The target is a Secretion system C-terminal sorting domain-containing protein from unclassified Bacteroidota, possibly a single domain of it.

Target sequence: MFFVLFARSRLSYPNPSSGQVTVRYALPEAAHVEMALFDMLGRRMQELASESQSARSHRLTFDTEGLSSGMYFIHMRADDFTATQAVTIVK

Starting nanobody (VHH), numbered sequentially along the chain: QVQLVESGGGLVQAGGSLRLSCAASGRTISIFTMGWFRQAPGKEREIVGAIDLMFDKTYYADSVRGRVTISRDYAQNTVYLQMNSLKPEDTAVYYCAAQVAGGAKRVTDPDDYDYWGQGTQVTVSS

The predicted pose of the binder on its target:
Amino acid sequence: MFFVLFARSRLSYPNPSSGQVTVRYALPEAAHVEMALFDMLGRRMQELASESQSARSHRLTFDTEGLSSGMYFIHMRADDFTATQAVTIVK
Amino acid sequence: QVQLVESGGGLVQAGGSLRLSCAASGRTISIFTMGWFRQAPGKEREIVGAIDLMFDKTYYADSVRGRVTISRDYAQNTVYLQMNSLKPEDTAVYYCAAQVAGGAKRVTDPDDYDYWGQGTQVTVSS
């Protein structure tokens, strides 16, 4: 019965000038997942997922191009569960 | 620290309407999920509804669906519970609660809420 939301920013290869964030999570049951990146004021910056997903571990990677350095939140809903992870983006 | 203060409770006749307010202080509500719960005498605390303010999405319990609406005012850092077509079985203490950032939390589970108000009494008479 665990949702685990873990996000890590890293440089991508072979294009190190573009940063990426990898998000890992596990769904104990199939669910409709909504996931987006928000700034510290709660403004939506990017949609990351909006779809039904199966009961398993998932991995999602997104590009931080167009984002300023700073702290952001990755916020996820899976039916009636939510999870929020802070992520620092460095450029 | 977040503090939550409910207001707007009172006595209302069956069929009437009432608007509850939950004013938050300490932190902006824009990154929270805010929940409304109620507890009638002799019963367990139960969800009435909630709003995920990041996605601006609402949830309502089946027992009140179609009769309540949750809204918010970011400038006043406040959420509201508009209740219509009130019935005597809606009589309870109503609580506002907040889920802040963290690991997975169930919107309907009071144990997953981090901050709670002191509650406001709603009494619906015949």

All structures and binding outcomes here are computed predictions, and none has been measured experimentally.

The first trial evaluates Q99I in CDR3, and this binder is predicted to bind more strongly than the starting design. Gln99 only grazes target Thr82, whereas Ile99 packs against it, and binder Val107 joins in. The branched nonpolar side chain probably suits the threonine's methyl group better than an amide does. The Ile99 variant becomes the working design.

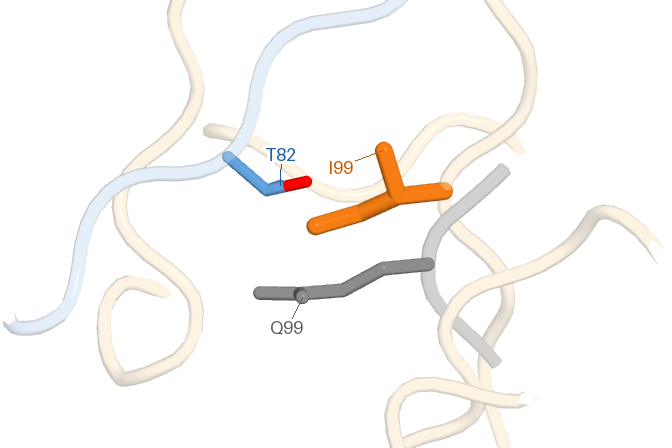
Q99I beside target Thr82, with the old side chain in gray, the new one in orange and target residues in blue. These views use one predicted model apiece and draw its polar contacts as dashes; a bond that most other predictions lack is treated as absent in the text.

Following M54R in CDR2, the binder is predicted to bind more weakly. Met54 lies against target Phe38, Phe73 and His75, while Arg54 reaches only Phe38 and His75. Binder Ile31 also leaves Phe73, and Ile99 leaves Thr82. Uncovering the hydrophobic Phe73 ring from both sides may account for the decline. The working design keeps Met54.

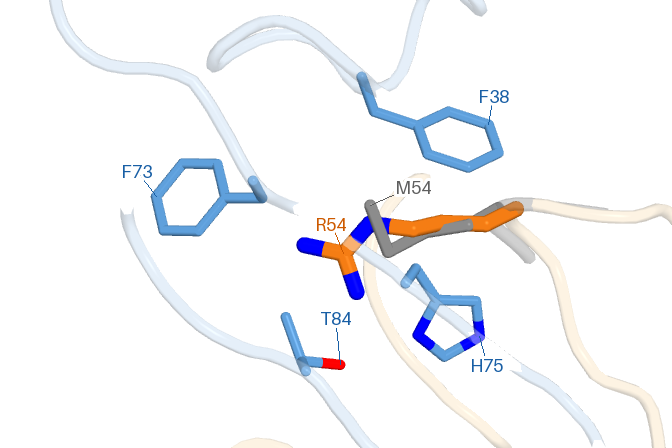
M54R with target Phe38, Phe73, His75 and Thr84.

Once K105M and R106L are made in CDR3, the binder is expected to grip far more loosely than the working design. Lys105 forms a backbone hydrogen bond with target Thr82, and Arg106 packs against target Asp80 and Phe81 and forms a salt bridge with Asp80. The variant cannot be placed reliably on the target, so its contacts are unknown. Losing the salt bridge is a plausible cause, but the swaps cannot be separated, and both are dropped.

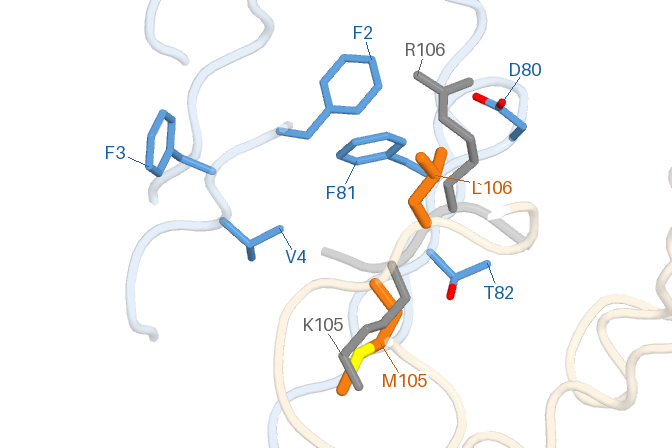
K105M and R106L with target Phe3, Asp80, Phe81 and Thr82.

Taken alone, F55Q in CDR2 is predicted to weaken binding greatly. Phe55 covers a broad patch of the target's strands and an adjoining loop: Glu34, Met35, Ala36, Phe38, Arg44, His75, Met76 and Arg77. Gln55 hydrogen-bonds to Arg44 and His75 but packs only against His75. The new polar contacts apparently cannot replace the surface buried by an aromatic ring, and Phe55 stays.

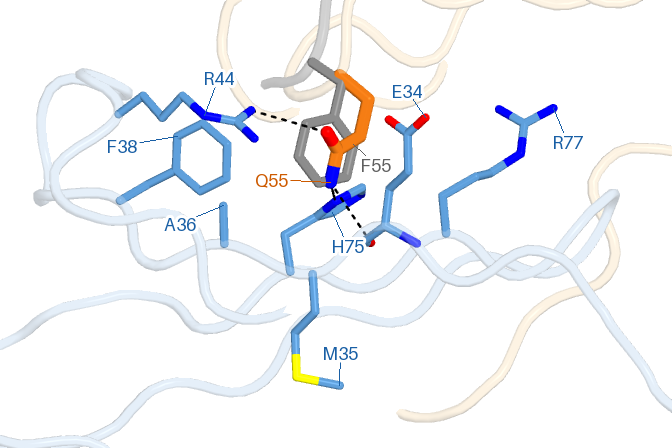
F55Q with target Glu34, Met35, Ala36, Phe38, Arg44, His75 and Arg77.

Introducing I99N and R106K gives a large predicted decline in binding. Asn99 makes no lasting target contact, giving up the packing of Ile99 on Thr82. Lys106 still touches target Asp80 but, despite its positive charge, loses the salt bridge and the contact with Phe81. Binder Asp52 also loses its salt bridge to target Arg77. Either swap could be responsible, and neither is kept.

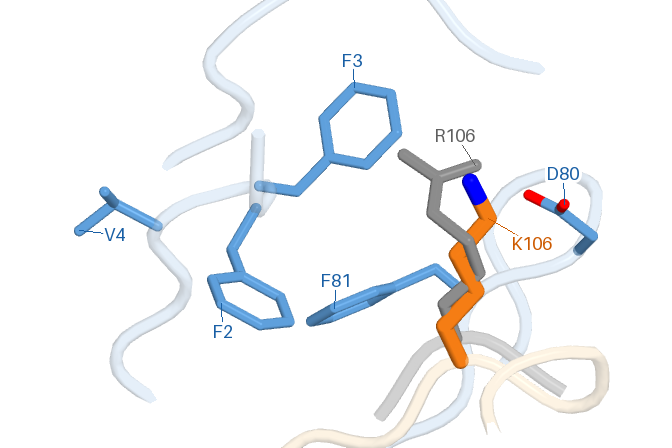
R106K, one of the two swaps, with target Phe3, Asp80 and Phe81.

The next trial evaluates K105R, which is predicted to bind about as strongly as the working design. Both residues hydrogen-bond to target Thr82 through the backbone, which probably explains why exchanging one long basic side chain for another matters little. Binder Met54 slips off target Phe73, while Asp52 gains packing on target Arg77. The working design keeps Lys105.

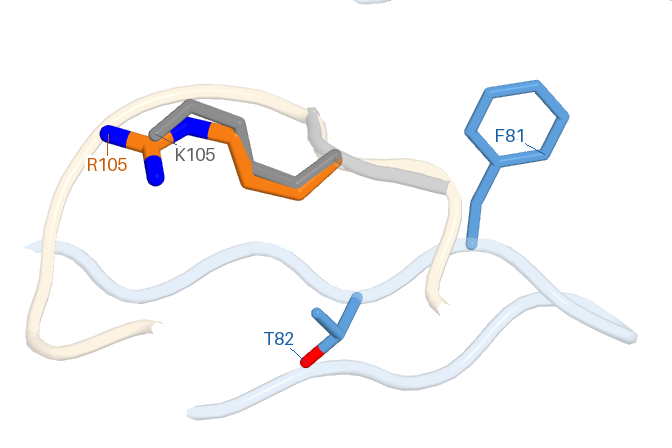
K105R with target Phe81 and Thr82.

Following G102E in CDR3, predicted binding is about as strong as before. Gly102 makes a backbone hydrogen bond with target Thr84. Glu102 instead packs along Thr84, Gln85 and Ala86 and hydrogen-bonds to the Ala86 backbone, while binder Gly103 takes over the bond to Thr84. Binder Ile99 and Val107 lose their packing on target Thr82, so gains and losses may cancel. The swap is not adopted.

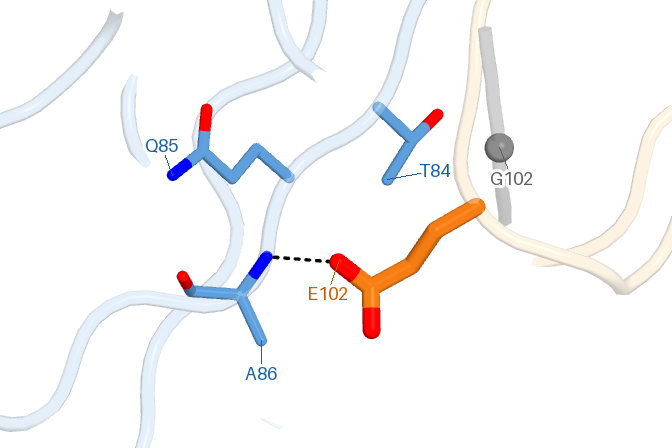
G102E with target Thr84, Gln85 and Ala86.

Once I31Y in CDR1 and R106L in CDR3 are made, the modelled grip is far looser. Ile31 packs against target Phe73, whereas Tyr31 merely brushes target Met40. Leu106 retains packing on Asp80 and Phe81 but cannot form the salt bridge. Every replacement of Arg106 so far accompanies a large decline, which suggests that its side chain matters, although a second swap is always present. Both swaps are discarded.

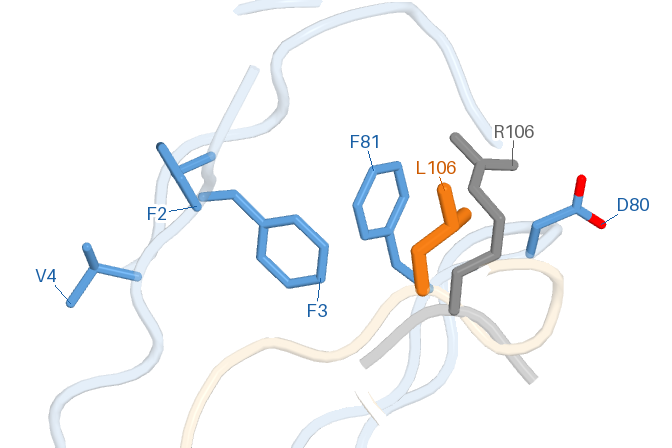
R106L, one of the two swaps, with target Phe3, Asp80 and Phe81.

On its own, the G102R variant is expected to bind less tightly than the working design. Arg102 packs only against target Ala86, and the backbone bond to Thr84 again passes to Gly103. Binder Ile31 and Met54 both leave target Phe73, and binder Ser30 loses its hydrogen bond to the target Leu41 backbone. Since glutamate is tolerated here, these wider losses are a likelier cause than the removal of glycine itself. Gly102 remains.

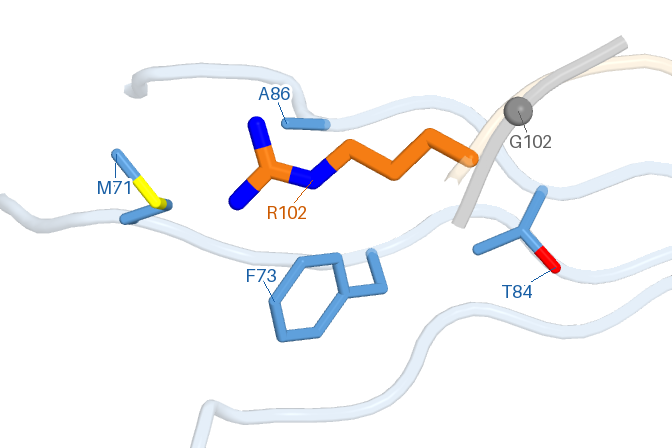
G102R with target Met71, Phe73, Thr84 and Ala86.

Introducing D52R in CDR2 produces a steep fall in predicted binding. Asp52 packs against and hydrogen-bonds to target His75, and forms a salt bridge with target Arg77. No dependable binding pose emerges with Arg52. The swap probably puts a bulky positive group beside Arg77, replacing attraction with repulsion. Asp52 is retained.

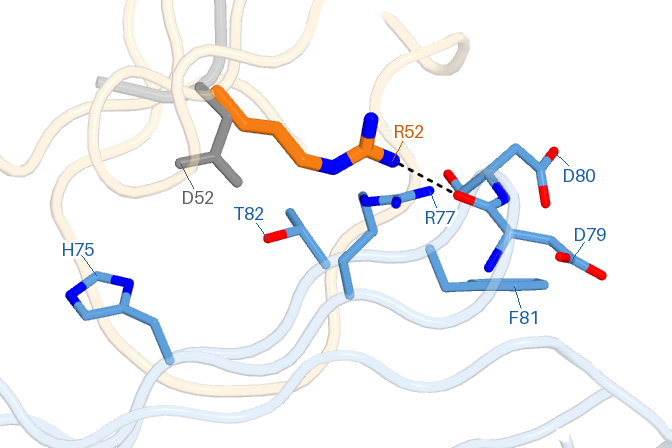
D52R with target His75, Arg77, Asp79 and Asp80.

The following trial evaluates G103T in CDR3, and the variant is predicted to bind more weakly. Gly103 scarcely touches target Thr82 and Ala83, while Thr103 packs against target Leu5 and Ala83 and hydrogen-bonds to the Phe3 backbone. These added contacts do not explain the decline. The loop may need glycine's flexibility here, and the working design keeps it.

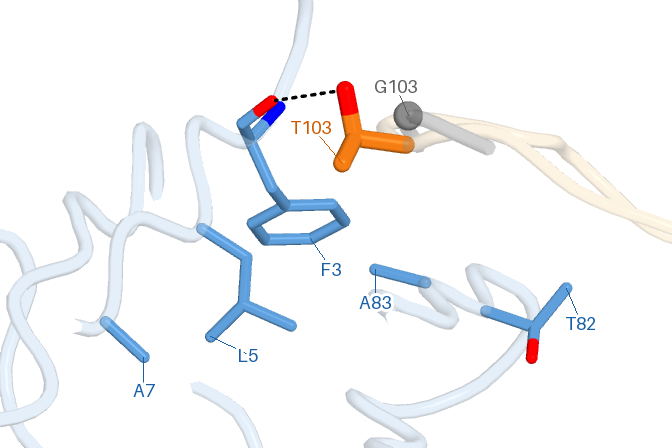
G103T with target Phe3, Leu5, Thr82 and Ala83.

Following G102D and G103S together, computed binding is weaker. Asp102 lacks the backbone bond of Gly102 to target Thr84 and only skims Thr84, Gln85 and Ala86. Ser103, like the glycine it replaces, makes only marginal contact near target Thr82 and Ala83. The pair seems to give up a hydrogen bond for little return, though the share of each swap is unknown. Neither is carried forward.

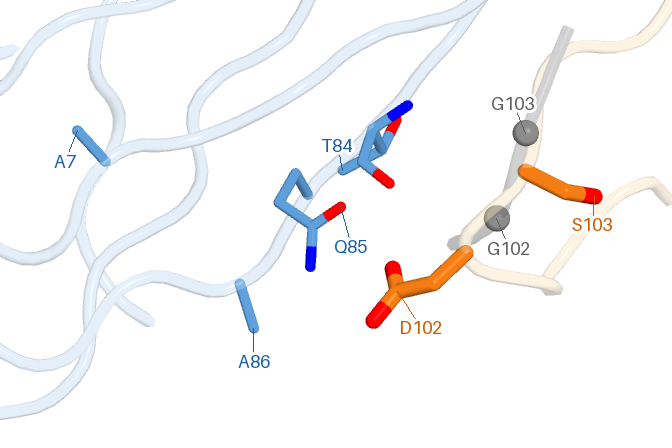
G102D and G103S with target Thr84, Gln85 and Ala86.

Once I29W is made in CDR1, the binder is predicted to grip more tightly than the working design. Ile29 has no consistent target contact, but Trp29 packs against target Met40 and Phe73. Binder Phe32 also comes to rest on target Phe73, His75 and Thr84. Aromatic cover of this largely hydrophobic patch appears to outweigh the loss of the Ile31 contact with Phe73, the Ser30 bond to Leu41 and the Asp52 salt bridge. Trp29 joins Ile99 in the working design.

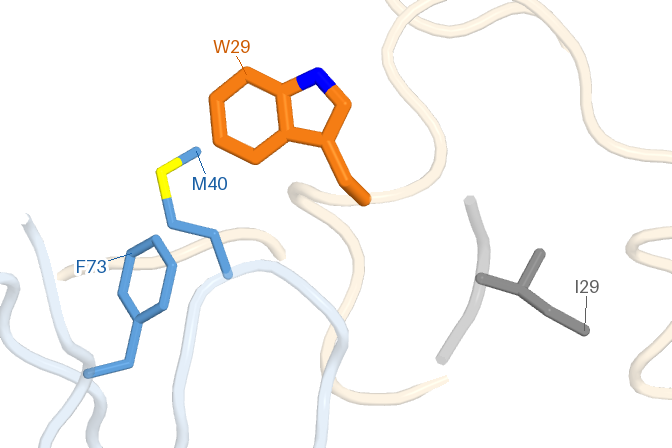
I29W with target Met40 and Phe73, with the old binder laid onto the new pose.

Taken alone, V107H in CDR3 is expected to loosen binding. Val107 forms a backbone hydrogen bond with target Asp80 and packs against Asp80 and Thr82. His107 keeps the Asp80 contacts and adds a hydrogen bond to that residue's backbone, but no longer reaches Thr82. The extra bond may be too little compensation for the lost packing. Val107 stays.

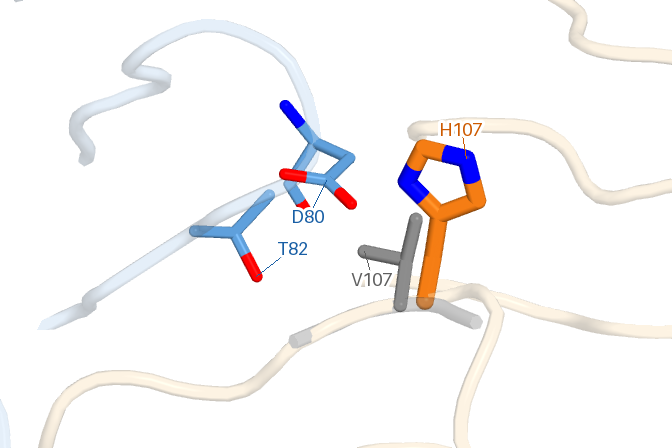
V107H with target Asp80 and Thr82.

Introducing V107K gives no clear shift in predicted binding. Lys107 also gives up target Thr82, but it keeps the backbone bond, forms a salt bridge with target Asp80 and hydrogen-bonds to the Asp79 backbone. Binder Asp52 regains its salt bridge with target Arg77. These charge pairs plausibly supply the compensation that histidine does not. The working design is unchanged.

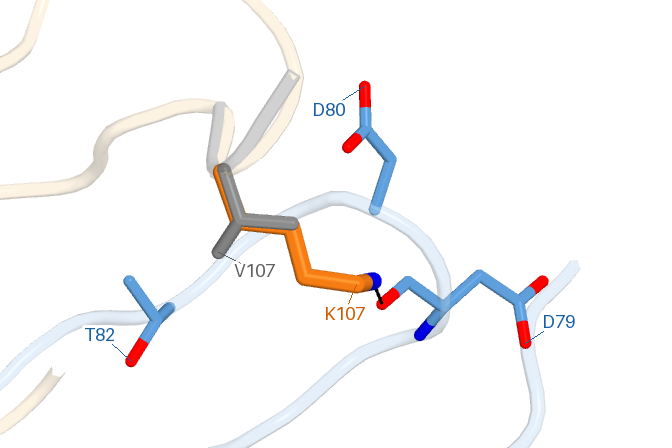
V107K with target Asp79, Asp80 and Thr82.

Another trial evaluates M54R with K105R, and this binder is predicted to bind more strongly than the working design. With Trp29 present, Met54 touches only target Phe38 and His75. Arg54 keeps both and adds target Gly42, Arg105 preserves the backbone bond to Thr82, and binder Ala101 gains contact with Phe73.

Before Trp29 was introduced, M54R alone lowered predicted binding and K105R alone was neutral. Arginine at position 54 may be acceptable now because Trp29 and Phe32 cover Phe73, but the gain cannot be assigned to either swap. Both enter the working design.

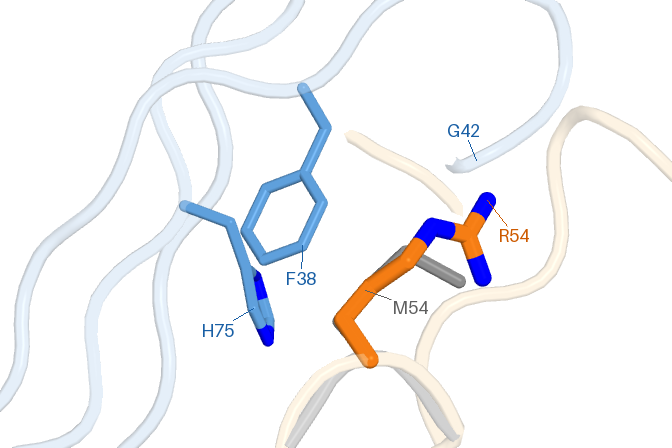
M54R, one of the two swaps, with target Phe38, Gly42 and His75.

Following K57W in CDR2, the binder is predicted to bind about as strongly as before. Lys57 forms a salt bridge with target Glu34 but also lies against the like-charged target Arg77. Trp57 removes both the attraction and the repulsion, and packs against Arg77, Asp79 and Asp80. The exchange appears to be even, and Lys57 is kept.

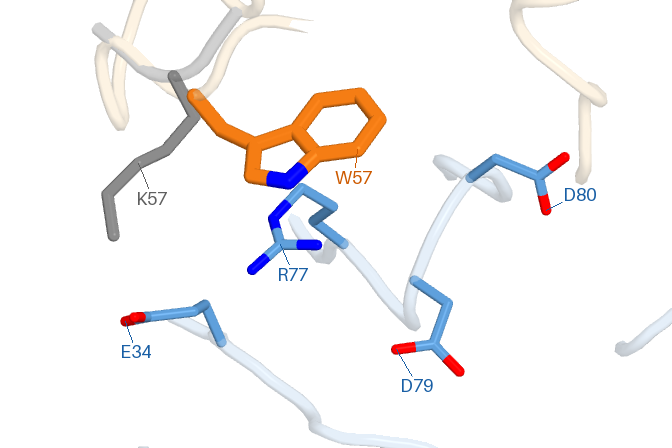
K57W with target Glu34, Arg77, Asp79 and Asp80.

Once F32Q in CDR1 and G103Q in CDR3 are made, the expected grip is much looser. Phe32 packs against target Phe73, His75 and Thr84. Gln32 keeps His75, packs on Thr82 and hydrogen-bonds to Thr82 and Thr84, but abandons Phe73. Gln103 makes only glancing contacts, as Gly103 does. Lost aromatic packing and a less flexible loop could both contribute, and neither swap is adopted.

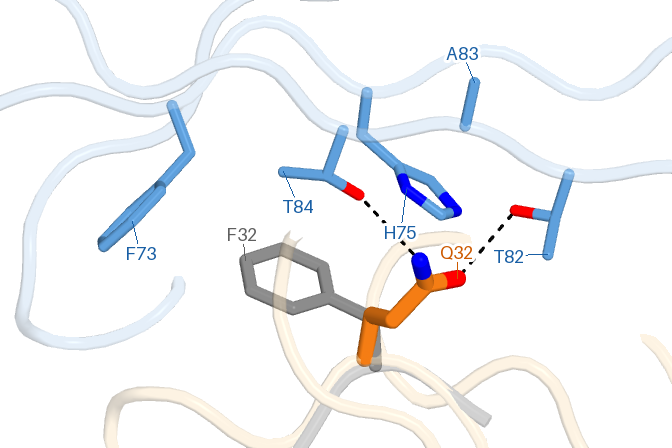
F32Q and G103Q with target Phe73, His75, Thr82, Ala83 and Thr84.

The best design overall carries I29W, M54R, Q99I and K105R. It is predicted to bind far more strongly than the starting nanobody, and its interface is modelled with confidence.

Final sequence: QVQLVESGGGLVQAGGSLRLSCAASGRTWSIFTMGWFRQAPGKEREIVGAIDLRFDKTYYADSVRGRVTISRDYAQNTVYLQMNSLKPEDTAVYYCAAIVAGGARRVTDPDDYDYWGQGTQVTVSS

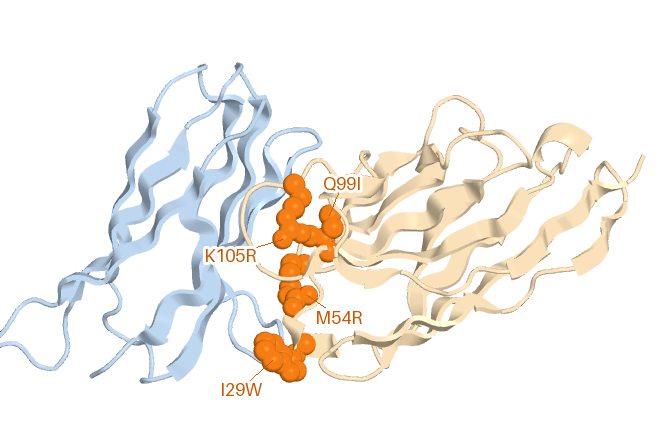
The final complex, with the target in pale blue, the binder in pale orange and the side chains that differ from the start as orange spheres.

The predictions favor aromatic side chains over the target's exposed strands. Binder Trp29 covers target Met40 and Phe73, Phe32 spans Phe73, His75 and Thr84, and Phe55 fills the broad patch around Ala36, Phe38 and His75. Arg54 fits beside them, but is favored only in the presence of Trp29 and Arg105. Isoleucine is preferred to glutamine at position 99, although its packing on Thr82 does not persist in the final model.

The favored charges are complementary: binder Asp52 faces target Arg77, and binder Arg106 faces target Asp80, though the evidence for Arg106 comes only from paired swaps. CDR3 also holds target Thr84, Thr82 and Asp80 through backbone hydrogen bonds from positions 102, 105 and 107. There is some latitude, since Glu102, Lys107 and, in CDR2, Trp57 each leave predicted binding about level.

The predictions argue against trading the interface phenylalanines for polar side chains, reversing the charge at position 52, placing arginine at 102 or histidine at 107, and replacing Gly103, even with a residue that adds contacts.